# Side-chain replacements in a minibinder against a fungal small secreted protein

The target, a small secreted protein from leotiomyceta: MQPTHIVTALACFAGFSSAAKRKANEYKSGDCSGALNYGHHSDFLGDVTMDDSSNSVYLANTNVQSNWEFWDGKTRNGGSCGGVKLGLAPHMECNNLNDAYPGKRVRCVRFVD

The starting 89-residue binder: PPPPDSPEQRRLDRYVDTMDAMMQQIRAMLAQLTIEQVEALAQLMAQLEAMLDAAPPRLGHEVRSIRRALRKARRRFRRWLRRHGLPPQ

A model of the two together, with the target as the first chain:
Amino acid sequence: MQPTHIVTALACFAGFSSAAKRKANEYKSGDCSGALNYGHHSDFLGDVTMDDSSNSVYLANTNVQSNWEFWDGKTRNGGSCGGVKLGLAPHMECNNLNDAYPGKRVRCVRFVD
Amino acid sequence: PPPPDSPEQRRLDRYVDTMDAMMQQIRAMLAQLTIEQVEALAQLMAQLEAMLDAAPPRLGHEVRSIRRALRKARRRFRRWLRRHGLPPQ
């Protein structure tokens, strides 16, 4: 009754929701080329800290009304955004973490709805 | 399109998809909760907690985010139980 029943229902819901998840894919390259450094996706993503070895990020939203924010600080790897909010990120395109804001590095991205 | 994902990344993605689906079901049940569903919801929350606790370390951001959503859902559930004169689960 417990996990088997729930898993069947969850698989049905997953099929309906798979079209648009929040995504923050990190790359070592500056242009989102090459192998994925770290892939993050979830309906519930909030803050995603950028690994120090990442140089670009591809961000996806669930809809056009949602945004990602760029932040220049992080509390720690795997923690939260900190420092200064730099601005909103463009949807569905590659962002260079070192060049998007002259003199600043993007260290964290935050989903806002 | 993005570069092909590794087999490891695909396994991680499936793990997250399962946790997301469980969290979405919890939210759906809370929106229209009945007394008959209370035990099932409590069990689903416990099952998701176990998956979050067992998640691979690379899923840290996803686990943190889903755990935050689950804490909010547990607060909503406790309030619902109190309003209906039911003991904590």
């Amino acid at each position: 009754m417990q996990p088997t029943h729930i898993v069947t229902a969850l698989a049905c819901f997953a099929g309906f929701s798979s079209a648009a998840k929040r995504k923050a894919n990190e790359y070592k390259s500056g242009d989102c080329s090459g192998a994925l450094n770290y892939g993050h996706h979830s309906d519930f993503l909030g803050d995603v800290t950028m690994d120090d070895s990442s140089n670009s990020v591809y961000l996806a939203n669930t809809n056009v009304q949602s945004n990602w924010e760029f932040w220049d600080g992080k509390t720690r790897n795997g923690g939260s955004c900190g420092g200064v909010k730099l601005g909103l990120a463009p949807h569905m395109e590659c962002n260079n973490l070192n060049d998007a804001y002259p003199g600043k590095r993007v260290r964290c991205v935050r989903f806002v709805d | 399109p993005p570069p092909p994902d590794s087999p490891e990344q695909r396994r991680l993605d499936r793990y997250v998809d399962t946790m997301d689906a469980m969290m979405q079901q919890i939210r759906a049940m809370l929106a229209q909760l009945t007394i008959e569903q209370v035990e099932a919801l409590a069990q689903l929350m416990a099952q998701l907690e176990a998956m979050l606790d067992a998640a691979p370390p690379r899923l840290g951001h996803e686990v943190r985010s889903i755990r935050r959503a689950l804490r909010k859902a547990r607060r909503r559930f406790r309030r619902w139980l109190r309003r209906h004169g039911l003991p904590p689960q």

The site centres on the target strand from N37 to S42, the following loop carrying F44, and the strand containing V48 and T49. Target K21 and the loop from R76 to S80 also take part. The binder meets this surface mainly with helices 1 and 3, both of which touch target F44, and with loop residue R58.

All structures and binding changes here are computed predictions, not measurements. Each variant makes replacements in the current lead, the best binder design so far, and is compared with it.

## Q47->W and E62->H

Predicted binding moves sharply downward. Binder E62 originally rests against target H40 and S42 and hydrogen-bonds to the H41 backbone, whereas binder Q47, in helix 2, makes no lasting contact. The variant cannot be placed reliably on the target. Position 62 is the likelier cause, although the replacements are not separated.

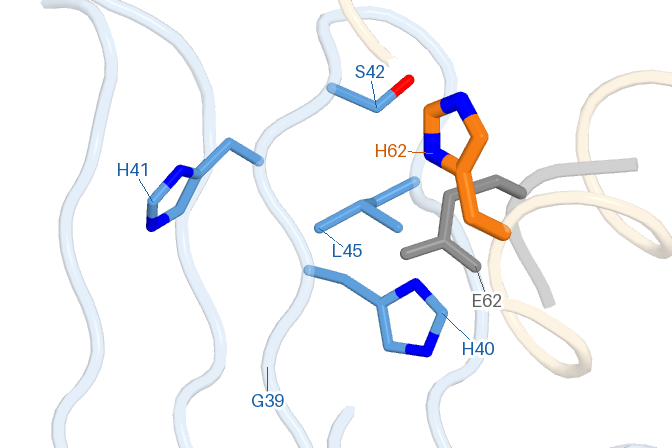
E62->H beside target H40, H41 and S42, with the old side chain gray, the new one orange and target residues blue. Throughout, dashed lines are the polar contacts of just the one model drawn; some don't hold up in repeat predictions, and the text doesn't count them.

## H61->G

In this variant, the modelled interaction is weakened. Binder H61, in helix 3, touches target H40, V48 and G78 and hydrogen-bonds to T49. Glycine loses these contacts and the binder shifts, suggesting that this side chain helps seat the helix.

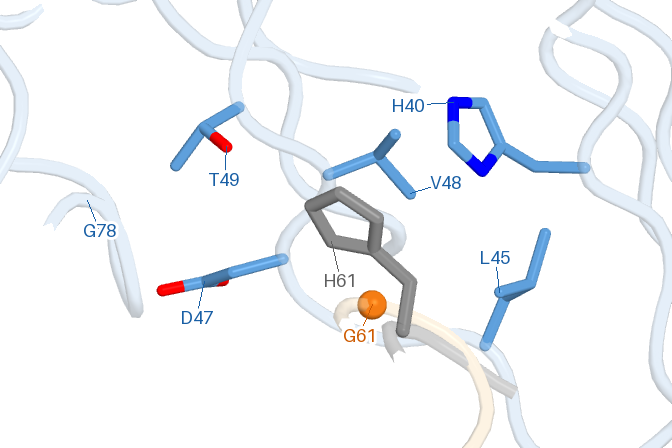
H61->G near target H40, V48, T49 and G78.

## I66->R

The variant is predicted to bind far more weakly than the current lead. Binder I66, in helix 3, lies against target F44, and arginine leaves no dependable binding arrangement. A long, charged side chain probably fits poorly where a compact hydrocarbon meets the ring.

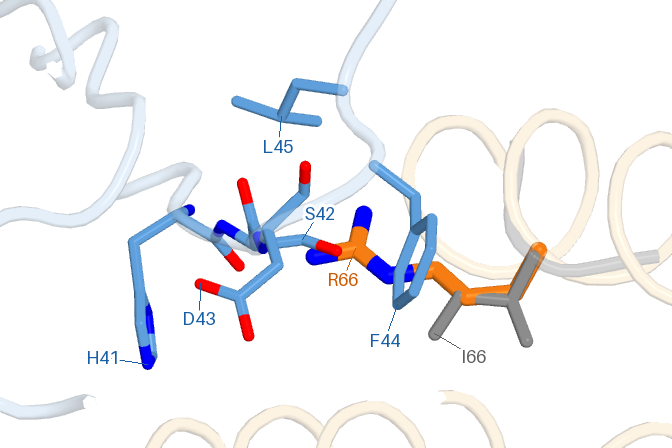
I66->R laid onto the earlier pose, near target D43, F44 and L45.

## G60->R

This replacement is expected to raise affinity. Binder G60 has no stable partner, but arginine reaches target G78, and binder E62 gains contact with target L45. The added reach may help, as may removing a flexible glycine from helix 3. The variant becomes the current lead.

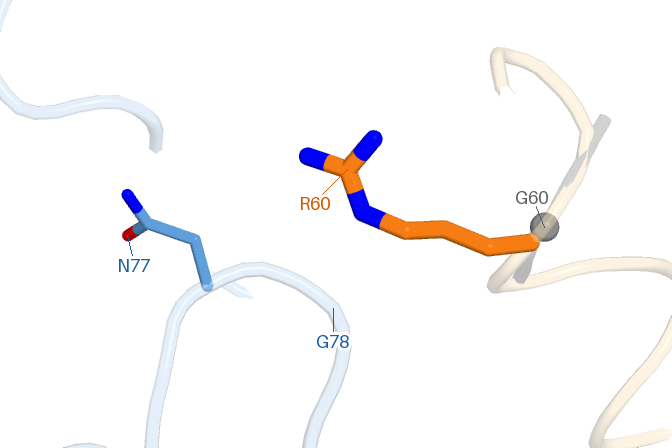
G60->R beside target N77 and G78.

## Q24->R and A69->E

By prediction, this variant is the weaker binder. Binder position 24 trades a hydrogen bond to target D43 for a salt bridge, but brings positive charge near target K21. Both replaced positions still touch target F44, while binder S65 loses its hold on it. Repulsion or that loss could outweigh the salt bridge.

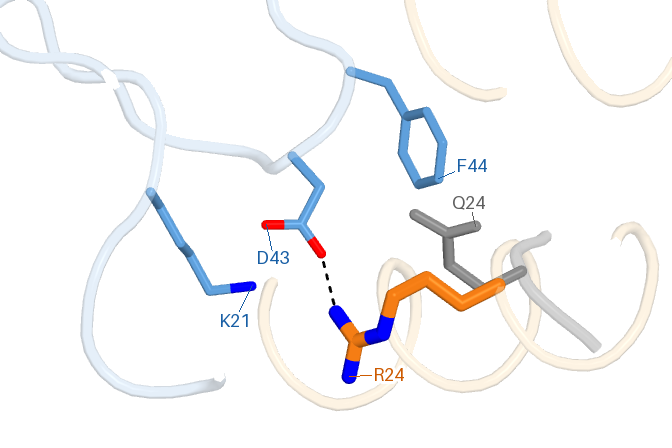
Q24->R near target K21, D43 and F44.

## Q9->V and V16->A

Computed binding falls steeply. In helix 1 of the current lead, Q9 touches target L36 and V16 covers target H41 and S42. With both shortened, no convincing complex emerges, perhaps because the helix loses too much contact surface.

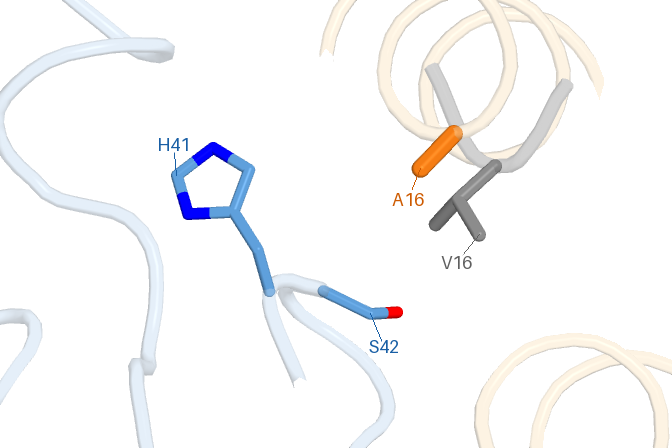
V16->A beside target H41 and S42.

## D17->E and D20->L

The predicted interaction is greatly weakened. Both binder aspartates form salt bridges with target K21, and D20 also hydrogen-bonds to target S42 and the D43 backbone. The variant's placement is uncertain. Leucine cannot supply those polar bonds, and the longer glutamate may also disturb the geometry.

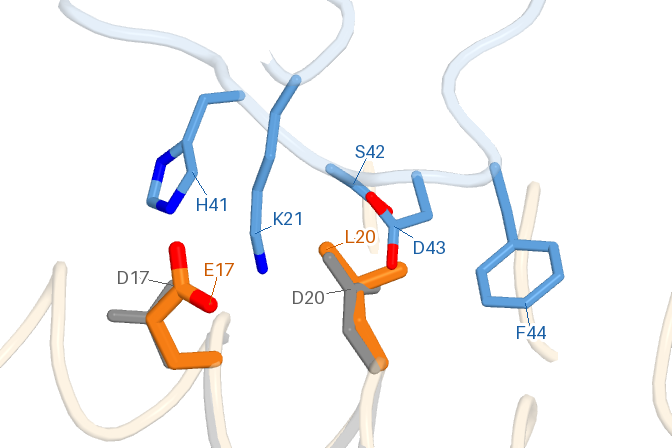
D17->E and D20->L laid onto the earlier pose, near target K21, S42 and D43.

## H61->N and A69->E

This variant is computed to bind more tightly. Binder N61 keeps the hydrogen bonding to target T49 and touches H40 and V48, while binder E69, like alanine, meets target F44. Binder E62 now hydrogen-bonds to target H40, and binder R58 to the target N37 backbone.

A smaller polar residue at 61 may let its neighbours settle better, but neither replacement is tested alone. Both enter the current lead.

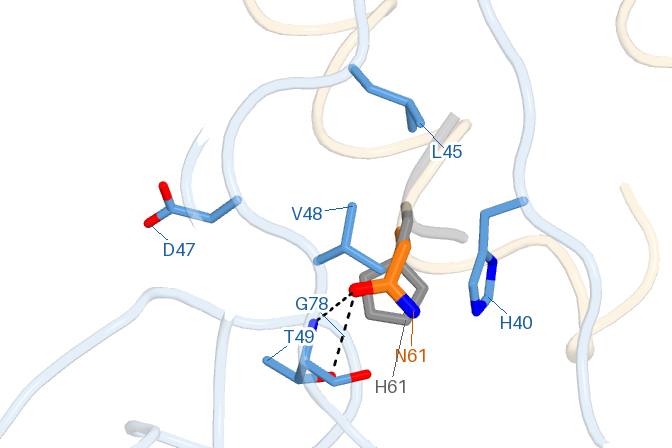
H61->N near target H40, V48 and T49.

## E62->Q and I66->K

Together these are expected to lower affinity greatly. Binder E62 and I66 engage target H40 and F44 respectively, and the variant has no trustworthy bound position. The result echoes I66->R, again suggesting that positive charge suits position 66 poorly, though E62->Q may contribute.

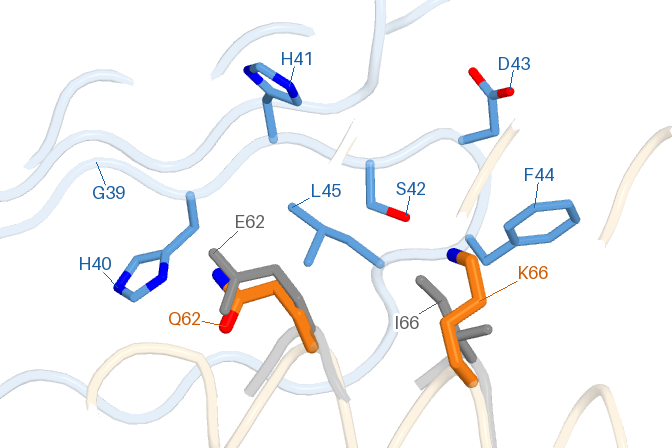
E62->Q and I66->K laid onto the earlier pose, near target H40 and F44.

## M45->F

The variant is predicted to be about as good a binder as the current lead. Neither side chain at this helix 2 position makes sustained contact with the target, which plausibly explains the tolerance. Methionine stays.

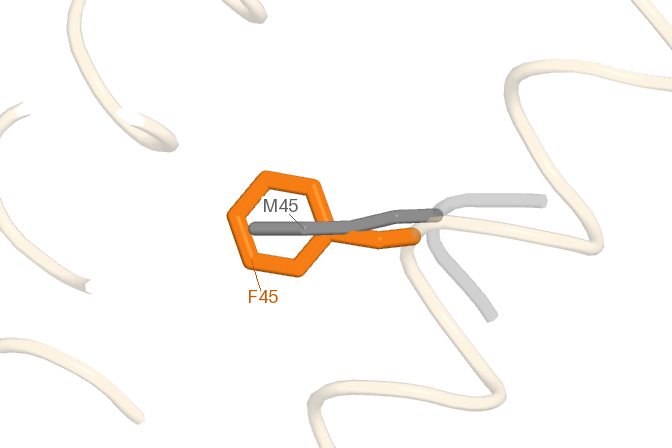
M45->F, with no target residue close enough to be drawn.

## R58->M

Modelled binding drops sharply. Binder R58 lies against target Y38 and hydrogen-bonds to the N37 backbone, and methionine does neither. The binder shifts, and its Q9 loses contact with target L36 and G39. A long side chain without arginine's polar tip is apparently insufficient.

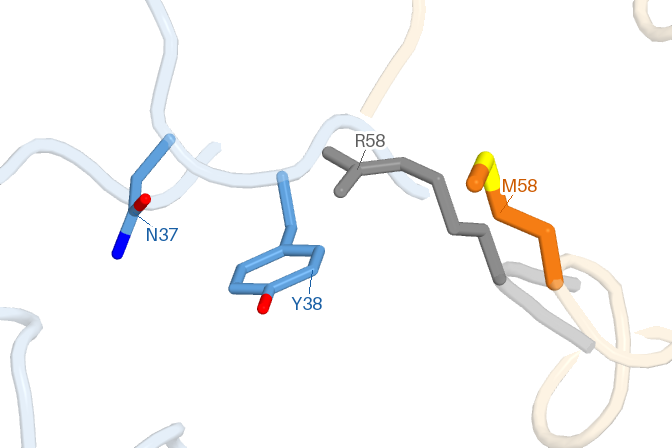
R58->M beside target N37 and Y38.

## E62->Q

The computed interaction is weakened. Glutamine keeps the hydrogen bond to target H40 and even adds contact with S42, so its own contacts do not explain the decline. The missing charge may matter, as may contacts lost by binder Q9 and R60. The milder result also implicates I66->K in the earlier pair's much larger loss.

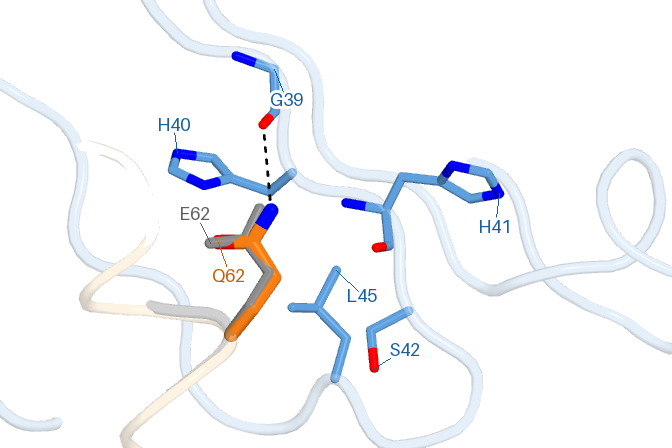
E62->Q near target H40 and S42, with the old binder laid onto the new pose.

## R58->G

The variant is predicted to bind much more weakly. Glycine gives up target N37 and Y38, and binder Q9 again loses target G39. With the methionine result, this suggests that R58 anchors this end of the interface.

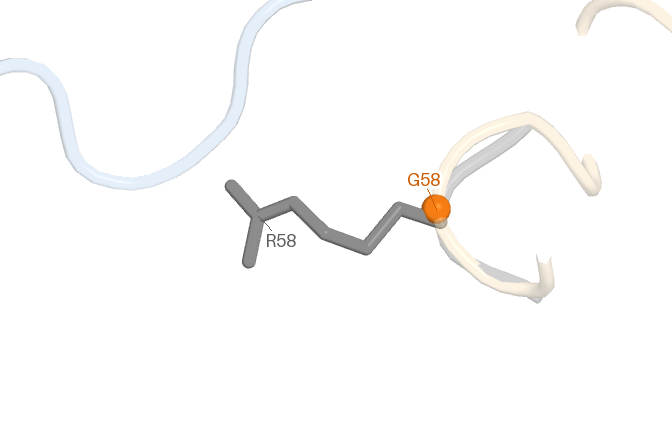
R58->G, with the old binder laid onto the new pose and no target residue close enough to be drawn.

## D13->Y and N61->H

These replacements are expected to lower affinity. Binder Y13 keeps contact with target H41 and adds G39. The restored H61 still bonds to target T49, but no longer touches H40. Binder E62 loses its hydrogen bond to target H40, and binder R60 leaves target N77 and G78. This fits a preference for asparagine, although tyrosine may share responsibility.

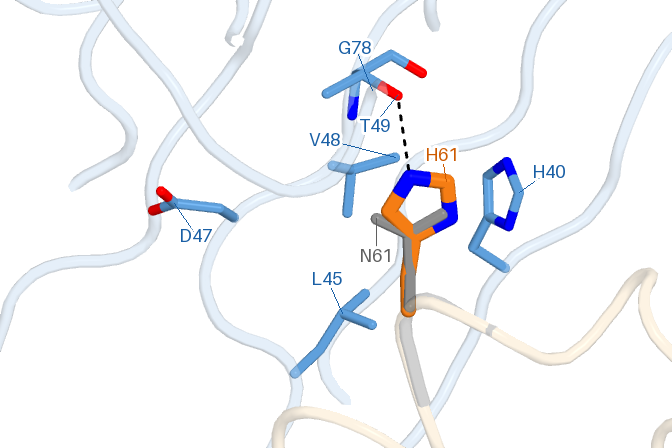
N61->H near target H40, V48 and T49, with the old binder laid onto the new pose.

## D13->E and R60->E

As modelled, this variant is the weaker binder. Binder position 13 still touches target H41, but E60 loses arginine's contacts with target N77 and G78. Negative charge may be unwelcome at 60, though the pair leaves the cause open.

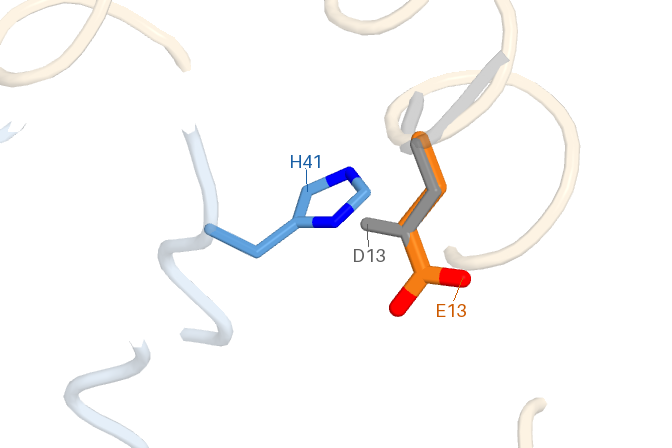
D13->E beside target H41, with the old binder laid onto the new pose.

## M19->L and R64->N

Predicted binding moves upward. Binder R64 touches target G79 and S80 but sits near the positively charged target R76. Asparagine removes that like-charge pairing and hydrogen-bonds to the backbone of target G78 and G79, while binder R68 gains a hydrogen bond to target S80.

Binder position 19 has no persistent target contact before or after, so position 64 is the likelier source, though leucine could act within the fold. Both replacements join the current lead.

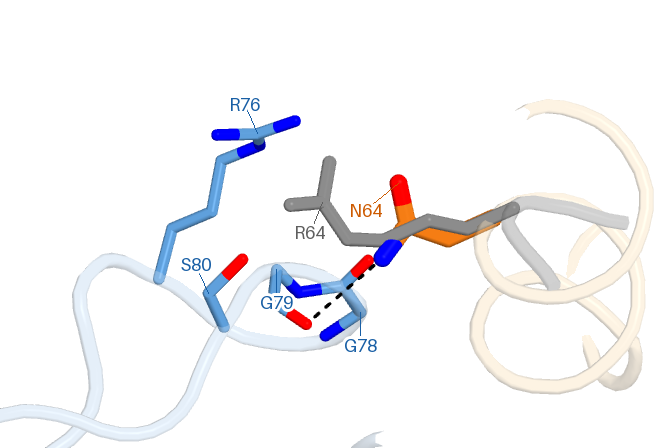
R64->N near target R76, G78, G79 and S80.

## E62->F and E69->G

The modelled interaction is severely weakened, and no reliable complex remains. Phenylalanine cannot reproduce glutamate's hydrogen bond to target H40. Glycine removes a side chain that touches target F44 and may loosen helix 3. Either could be responsible.

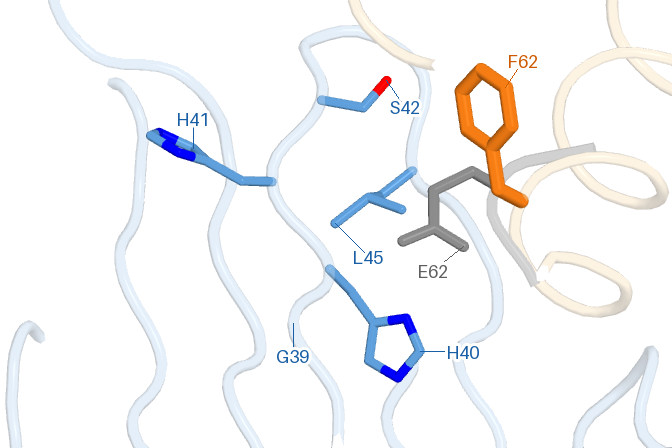
E62->F near target H40, H41 and S42.

## R60->Q

The variant and the current lead are predicted to bind about equally. Binder R60 now forms a salt bridge with target D51 and touches N77 and G78. Glutamine loses the bridge and only grazes the loop, while binder Q24 regains its hydrogen bond to target D43. The positive charge appears dispensable, but arginine stays.

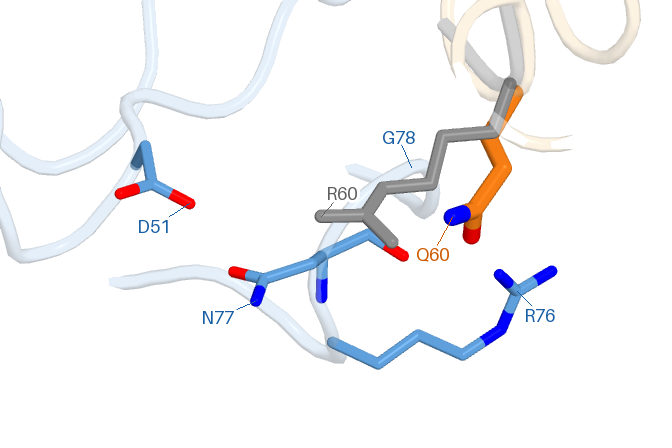
R60->Q near target D51, N77 and G78.

## The design with M19->L, G60->R, H61->N, R64->N and A69->E

The best design overall has a confidently modelled interface and is predicted to bind far better than the start.

Its sequence: PPPPDSPEQRRLDRYVDTLDAMMQQIRAMLAQLTIEQVEALAQLMAQLEAMLDAAPPRLRNEVNSIRRELRKARRRFRRWLRRHGLPPQ

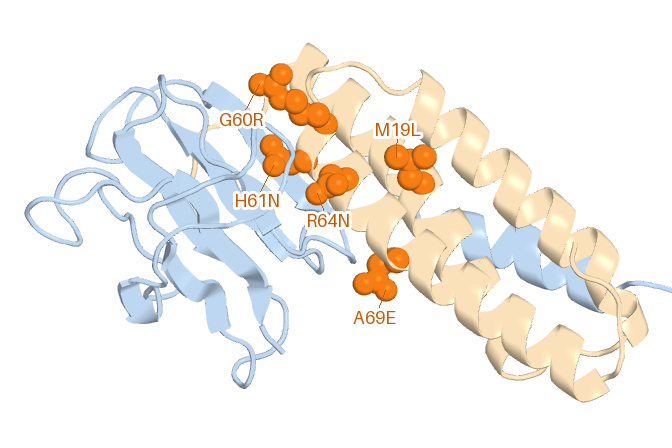
The final complex, with the target pale blue, the binder pale orange and side chains that differ from the start as orange spheres.

## What this target wants from a binder

The predictions favor arginine at binder position 58, against target N37 and Y38, glutamate at 62, facing target H40, and hydrophobic isoleucine at 66, against target F44. Single replacements support each choice. Binder position 60 does better with arginine than with glycine, and glutamine serves about as well as arginine.

Paired replacements give less direct evidence. They favor small, neutral hydrogen-bonding residues in helix 3, namely N61 for target T49 and N64 for the backbone of target G78 and G79. In helix 1, they favor keeping Q9 and V16 along the target strand and D17 and D20 beside target K21.

The predictions argue against glycine at binder positions 58 and 61, methionine at 58, loss of the acid at 62 and positive charge at 66. More tentatively, they discourage an acid at 60 and positive side chains close to target K21 or R76.